The binder covered a patch of strands and loops on an NTP pyrophosphohydrolase from Bacilli, a surface where aromatic rings and prolines lay among polar and charged side chains.

The target sequence: MADYIKMIRGLVGHTPIILNTAAGVVLNAEHEVLLNLRADTHNWSLPGGFLEYGETYAQACVREVKEDSGLEVEVVRLLATFDEGTVAYPNGDVAQTITQLFLTKPVGGNLLETKTNETLALEYFPFSQLPPLLNKQTEEMLKFAEKNA

The starting design, a 72-residue minibinder with two helices joined by a loop: SGGLGGEDEAEYRAMLLAMLEEMVANAEANYKFWMDQKENNPKPTEKKLQIYKDAWLDSLQDIAEFKAKYLD

Co-folded model of the target and the binder:
């Protein structure tokens, strides 16, 4: 199914659910990390998103990096799992989020040059000069990536 | 689920306003972050700085339009 979250919310309403996500660390030659400026929140996050039915985490990571950035990547390795995230929406929807963070490497594609409905900008940042981040989980993921990527 | 009721519509509008306020705050913080970077690293061009400034200004217009529609 192309939109699992929409489907499951149609079945369960506002009942708390558990959602799986994947995020990708993409580094340039200067060891700077690729982040995207989210249209919905106007702050920076790692490329990533929710798993669709039938995907592995690695497959979701590759797909979401391509969708968010235009880059084609290969997964190098799993860095860590972050499972303490929660999200609540004004309409009463609540979810726990489980994120697998992967180190990736570019193998093709081109960085998107224009904004999309979901992404306003793409930039590489040195780990020493990170912009305002989406949330605490994003901050924790980037601290882990700085030490382990 | 389906359509919103009367109380649910009022709650939805209040939360939409909160989301718009947060978007304004984030867009402002992002623009100010890039303005502060020009001495350390001329990474953002003037074109990029204008894009981020426009995002902040657009978010201000979005919240103003919301208030005009629902508060008057």

Every complex described here was modeled, so structures and binding outcomes alike are predictions rather than measurements. Each round made one mutation in the incumbent, the best binder so far, and only an improvement was carried forward.

## Round 1: Gly6Ser

Carrying Gly6Ser, the modeled complex appeared about as stable as the incumbent's, so the mutation was not kept. The starting design had no reliable placement on the target, and the new serine, early in the binder's first helix, found no consistent partner there.

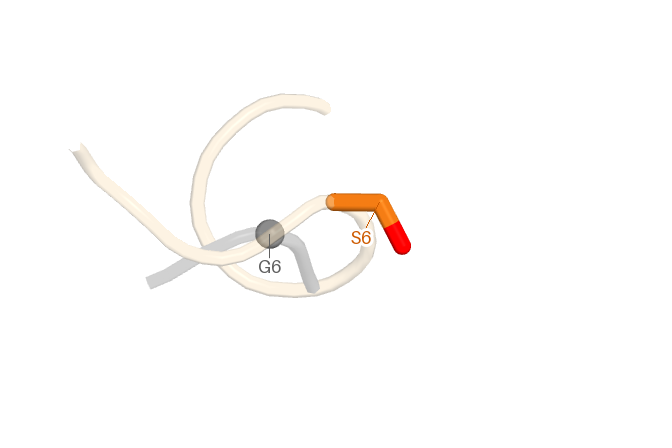
Gly6Ser, with the old binder laid onto the new pose, the old side chain gray and the new orange; target residues, blue in close-ups, are too distant to appear. Only one of the repeated predictions is pictured each time, with dashes for its possible hydrogen bonds; the discussion ignores those that don't recur across predictions.

## Round 2: Lys48Met

Put simply, Lys48Met was predicted to make the binder stick less tightly. Methionine preserved a long, flexible side chain in the second helix but removed its positive charge. Neither version docked convincingly, so no particular lost contact could be blamed.

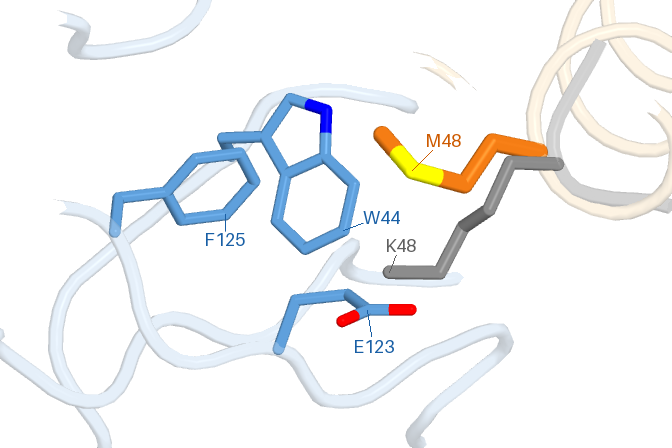
Lys48Met near target Trp44, Glu123 and Phe125, with the old binder overlaid.

## Round 3: Lys43Leu

Swapping in Lys43Leu gave a weaker predicted binder. Its position on the target was uncertain before and after. Loops are often exposed to water, which may have made this one a poor home for a greasy leucine.

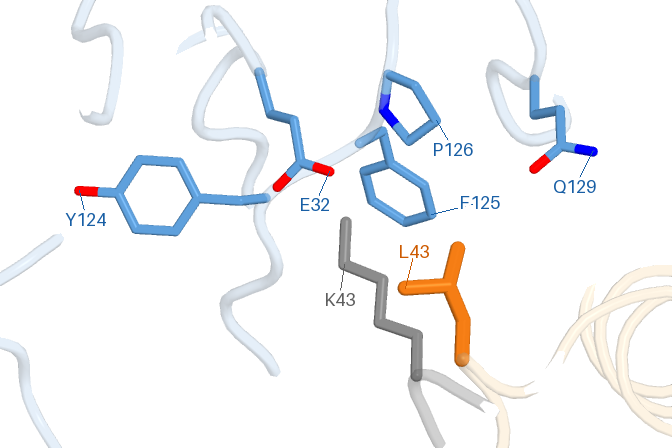
Lys43Leu near target Tyr124, Phe125, Pro126 and Gln129.

## Round 4: Lys48Phe

Consider Lys48Phe. Relative to the incumbent, computed affinity was lowered, again without a dependable pose. Both a flexible and an aromatic hydrophobic replacement had now fallen short, suggesting that lysine's charge was useful here.

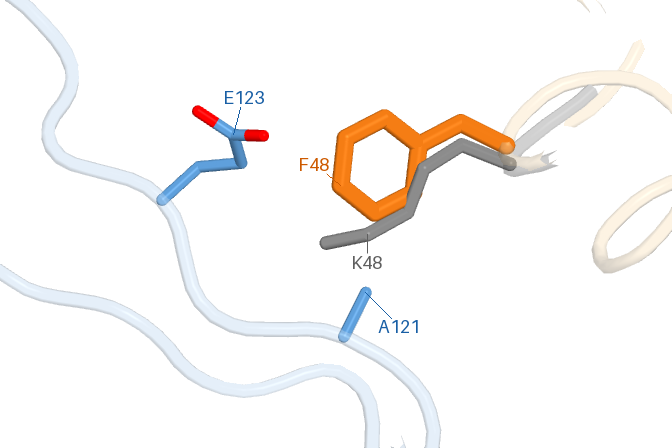
Lys48Phe near target Ala121 and Glu123, with the old binder overlaid.

## Round 5: Tyr52Phe

With Tyr52Phe, affinity was expected to decrease. This second-helix mutation retained the ring and removed only the hydroxyl. A lost hydrogen bond was a reasonable inference, although neither complex was defined well enough to show one.

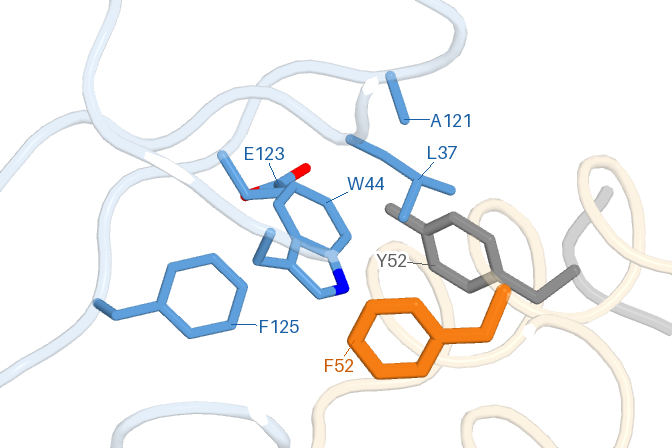
Tyr52Phe near target Trp44, Glu123 and Phe125.

## Round 6: Phe33Lys

Against the target, the Phe33Lys variant was predicted to perform worse than the incumbent. A flat hydrophobic ring in the first helix became a flexible, charged chain. That may have removed a packing surface, but the docking remained unresolved.

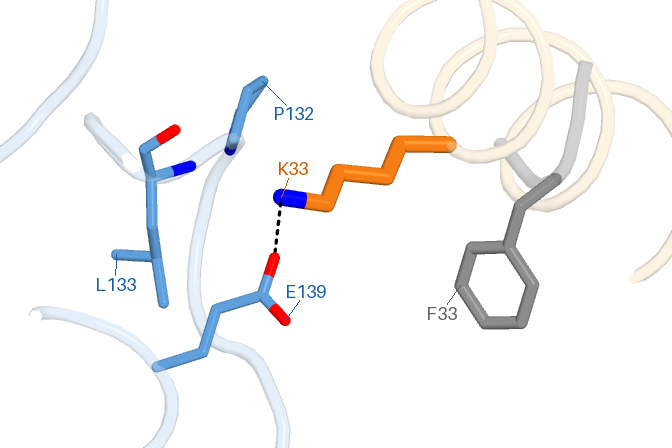
Phe33Lys near target Pro132, Leu133 and Glu139, with the old binder overlaid.

## Round 7: Asn26Gln

Carrying Asn26Gln, the modeled complex appeared less stable than the incumbent's. Glutamine offered the same amide one carbon farther from the first helix. Length therefore seemed to matter, though there were no trustworthy contacts to compare.

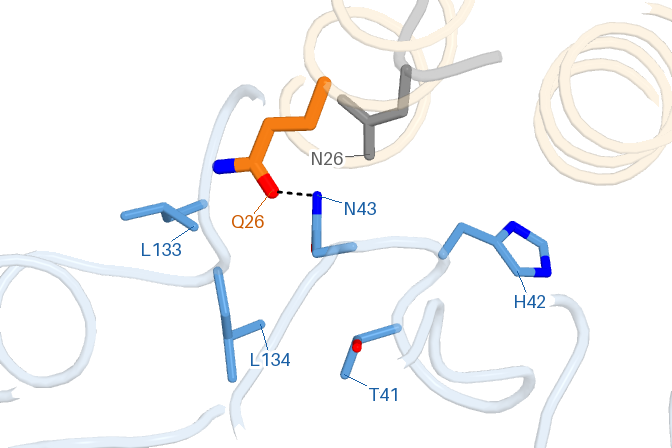
Asn26Gln near target Thr41, His42 and Asn43.

## Round 8: Trp34Arg

Put simply, Trp34Arg left the binder's predicted grip much as before, and the incumbent stayed. Exchanging a bulky first-helix ring for a positive charge was a substantial chemical change, yet neither side chain gave the binder a definite seat.

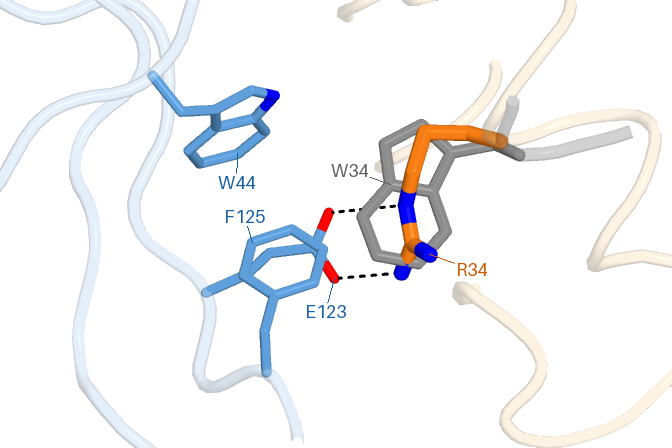
Trp34Arg near target Trp44, Glu123 and Phe125.

## Round 9: Ala27Ser

With Ala27Ser swapped in, the design was predicted to bind about like the incumbent, and alanine was retained. Adding a small hydroxyl to the first helix brought no evident benefit and left the placement in doubt.

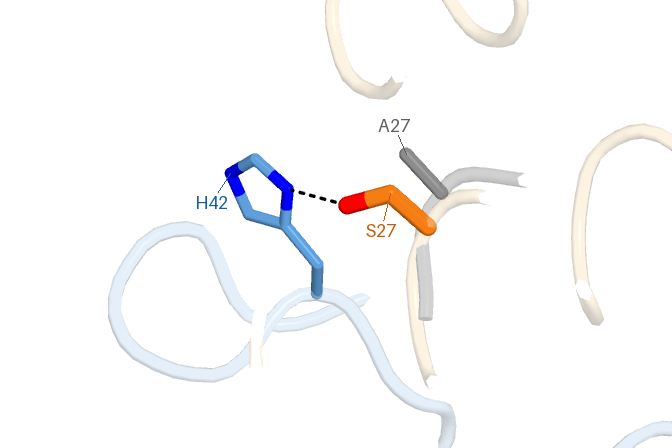
Ala27Ser near target His42.

## Round 10: Asn30Leu

Consider Asn30Leu. Predicted affinity fell below the incumbent's. Leucine roughly matched the shape of this first-helix asparagine but lacked its hydrogen-bonding groups. That hinted at a polar role, which the two uncertain poses could not confirm.

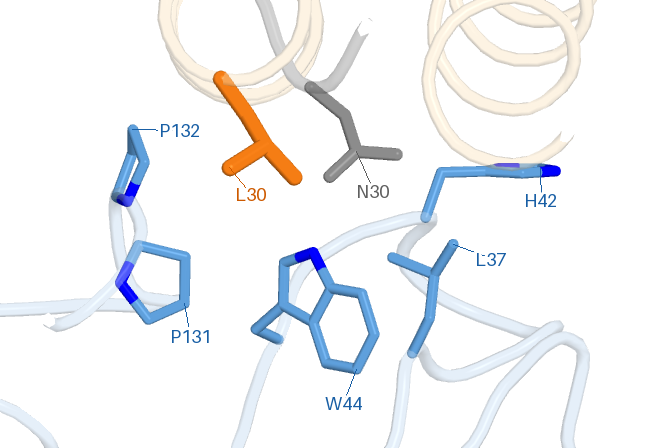
Asn30Leu near target Leu37, His42, Trp44 and Pro132.

## Round 11: Phe33Asn

With Phe33Asn, affinity was predicted to drop, and again no clear binding arrangement emerged. Since both a long charged residue and a short neutral one had fared worse, the likeliest shared cause was loss of the hydrophobic ring.

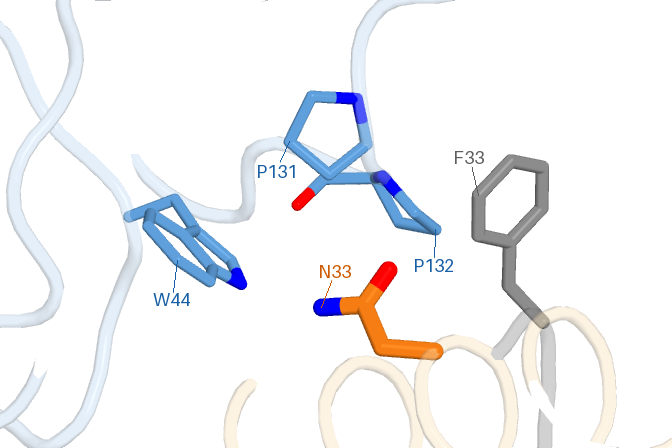
Phe33Asn near target Trp44, Pro131 and Pro132, with the old binder overlaid.

## Round 12: Trp34Phe

Against the target, the Trp34Phe variant performed better in the predictions and became the incumbent. Where the tryptophan version had lacked a reliable pose, binder Phe34 rested against target Trp44 and Phe125.

Aromatic rings bury one another's nonpolar surfaces well, provided their shapes fit. Because arginine had brought no gain, simply removing tryptophan seemed insufficient. A smaller ring that remained hydrophobic plausibly suited this patch better.

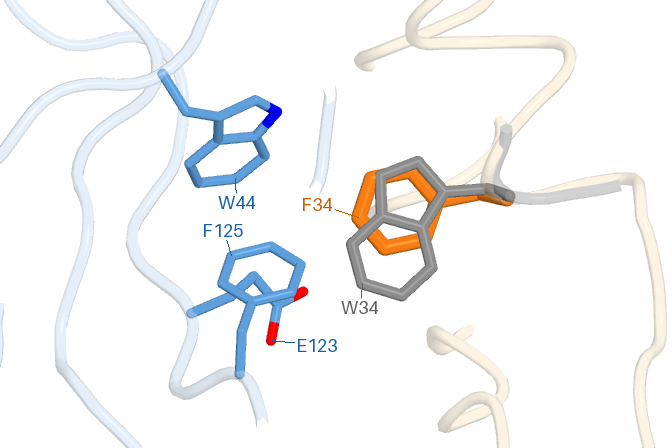
Trp34Phe near target Trp44, Glu123 and Phe125.

## Round 13: Lys38Asn

Carrying Lys38Asn, the computed complex appeared less stable than the new incumbent's. Binder Lys38 had only grazed target Gln129, and asparagine made no lasting contact. So small a loss explained little; asparagine's lower tendency to form helices may have contributed.

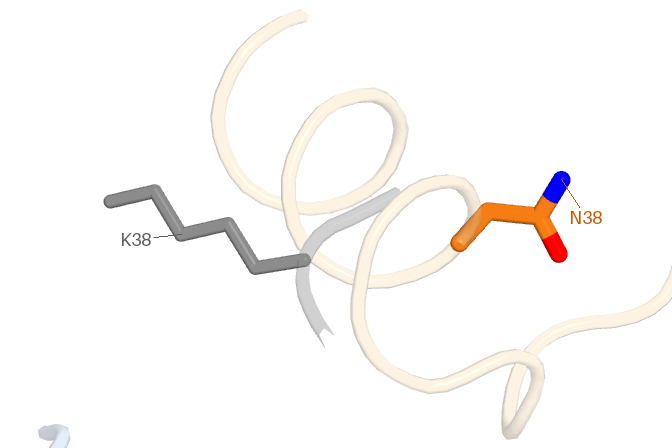
Lys38Asn with the old binder overlaid and no target residue close enough to draw.

## Round 14: Asn26His

Put simply, Asn26His was predicted to make the binder stick far less tightly. Binder Asn26 had hydrogen-bonded to the backbone of target Thr41 and leaned on target His42. With histidine, the binder no longer had a well-defined placement. Together with the glutamine result, this suggested that the site favored a short amide over larger polar groups.

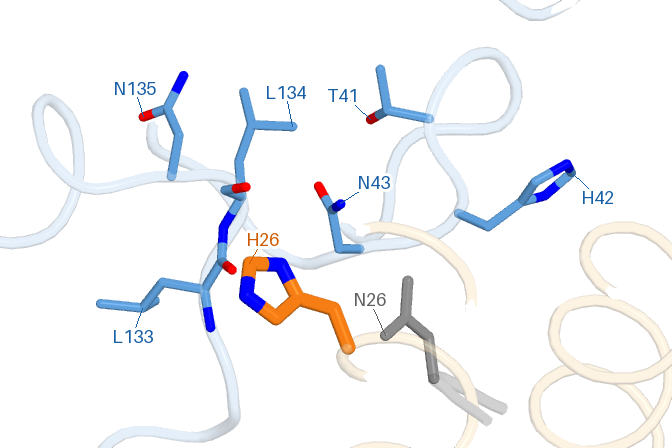
Asn26His near target Thr41, His42, Asn43 and Leu134.

## Round 15: Ala29Leu

Swapping in Ala29Leu produced a stronger predicted binder, and the mutation joined Trp34Phe in the incumbent. Binder Ala29 had scarcely reached target Pro132, whereas leucine nestled against it. Proline's ring offers a nonpolar surface, and the longer side chain probably filled a gap while remaining comfortable in a helix.

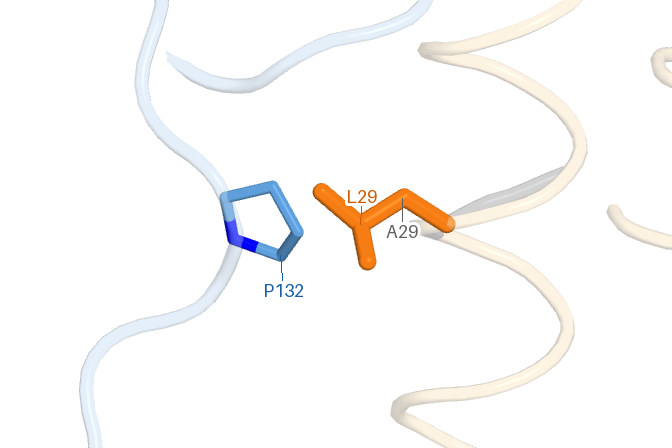
Ala29Leu beside target Pro132.

## Round 16: Pro44Lys

Consider Pro44Lys. Relative to the incumbent, computed affinity was sharply lowered. Pro44, in the binder's loop, had brushed target Glu123, while lysine found no regular partner.

Other changes lay farther off. Binder Pro42 lost its packing against target Phe125, as did binder Tyr12 and Met15 against target Pro90. In exchange, binder Tyr12 hydrogen-bonded to the backbone of target Asn91, and binder Met19 met target Ala88 and Tyr89. Proline restricts backbone motion, so it may have held the loop in a shape that positioned the helices.

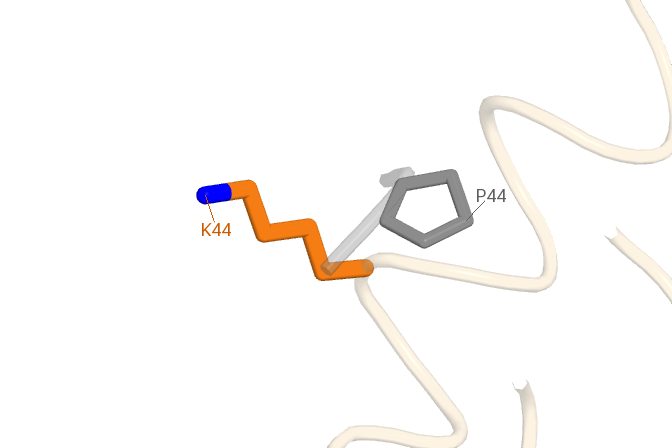
Pro44Lys with the old binder overlaid and no target residue within drawing range.

## Round 17: Asn26His

With Asn26His, now tried alongside Leu29, affinity was expected to decrease steeply. Histidine kept the hydrogen bond to the backbone of target Thr41 and the contact with target His42, but traded target Asn43 for Leu134.

Elsewhere, binder Met23 and Phe34 gained packing against target Thr41 and Glu123, respectively, and binder Asn30 hydrogen-bonded to the backbone of target His42. However, binder Pro42 left target Phe125, and binder Lys48 lost its hydrogen bond to the backbone of target Leu122. Accommodating the larger side chain may have compromised the wider fit despite the new contacts.

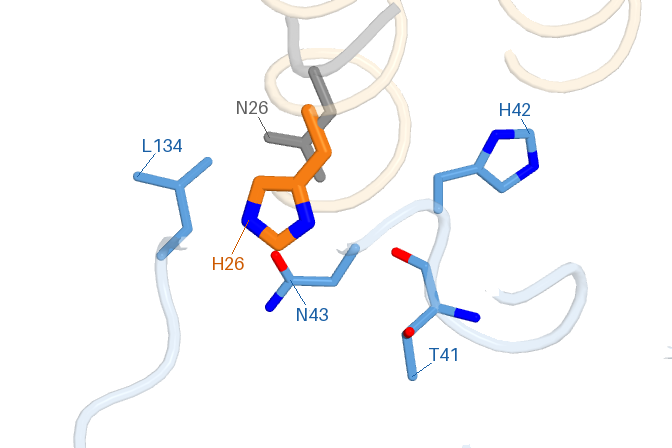
Asn26His near target Thr41, His42, Asn43 and Leu134.

## Round 18: Asn30Gln

Against the target, the Asn30Gln variant was predicted to perform far worse than the incumbent. Binder Asn30 had lain against target Leu37 and hydrogen-bonded to target Trp44; with glutamine, the docking became uncertain. Leucine had earlier kept the size without the polarity, and glutamine kept the polarity with extra length, so the position apparently needed both shortness and an amide.

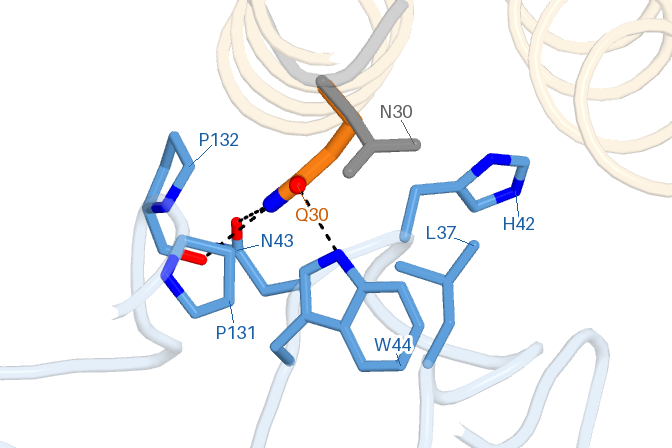
Asn30Gln near target Leu37, His42, Asn43 and Trp44.

## Round 19: Val24Thr

Carrying Val24Thr, the modeled complex appeared far more stable, and this variant became the incumbent. Neither residue at this first-helix position consistently touched the target, but the binder shifted. Its Tyr12 gained a hydrogen bond to the backbone of target Pro90, and its Met19 settled against target Ala88 and Tyr89. Meanwhile, binder Met15 lost its packing with target Pro90, as did binder Met23 and Asn26 with target His42.

Replacing a methyl group with a hydroxyl thus seemed to act indirectly. The contacts did not explain why it moved the binder.

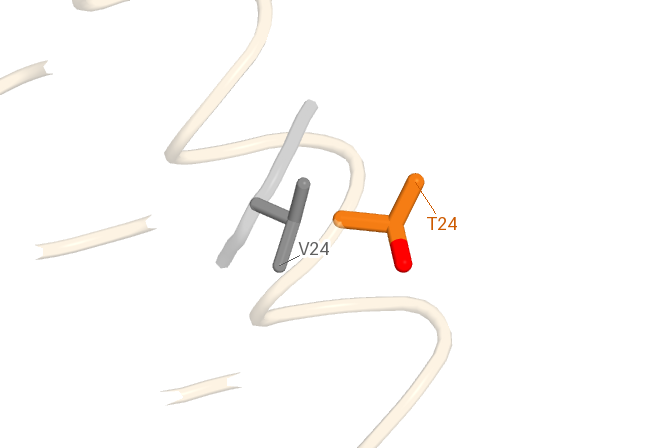
Val24Thr with the old binder overlaid and no target residue near enough to show.

## What the predictions favored

The best design combined Val24Thr+Ala29Leu+Trp34Phe. It had a well-defined modeled interface and was predicted to bind far better than the start.

Its sequence: SGGLGGEDEAEYRAMLLAMLEEMTANAELNYKFFMDQKENNPKPTEKKLQIYKDAWLDSLQDIAEFKAKYLD

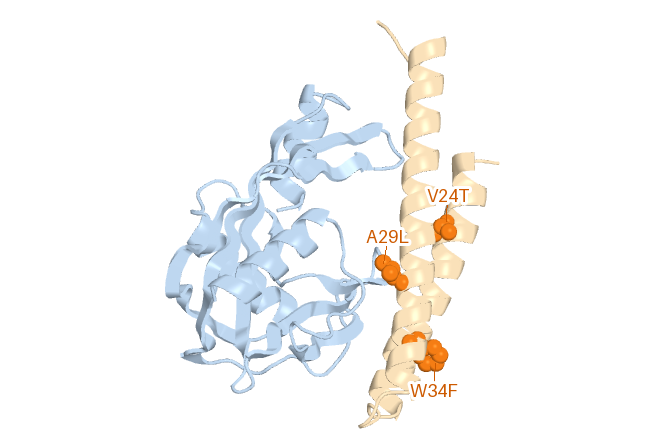
The final complex, with the target pale blue, the binder pale orange and the side chains of Val24Thr+Ala29Leu+Trp34Phe as orange spheres.

The predictions favored hydrophobic cover for the target's prolines. Binder Tyr12, Leu16, Met19, Phe66 and Tyr70 gathered around target Pro90. Binder Leu29 and Phe33 covered target Pro132, with Phe33 also reaching target Pro131 and Phe125. On the target's strands, binder Ile51 met Trp44 and Ala121, and binder Ala55 met Leu37.

Around target His42, they favored short polar side chains. Binder Asn26 hydrogen-bonded to target Asn43 and the Thr41 backbone, and binder Asn30 now bonded to the His42 backbone. Binder Asp58 lay against that histidine, and binder Asp62 hydrogen-bonded to it. Target Glu123 formed a salt bridge with binder Lys48 and a hydrogen bond with binder Tyr52, which also rested on target Trp44 and Phe125. In hindsight, these contacts offered a reason to keep both the charge and the hydroxyl.

Some preferences lay outside the final design's main contacts: threonine at binder position 24, phenylalanine at 34, lysines at 38 and 43, and proline at 44. At the interface itself, the predictions argued against enlarging binder Asn26 or Asn30, making Asn30 or Lys48 hydrophobic, making Phe33 polar, or removing the hydroxyl from Tyr52.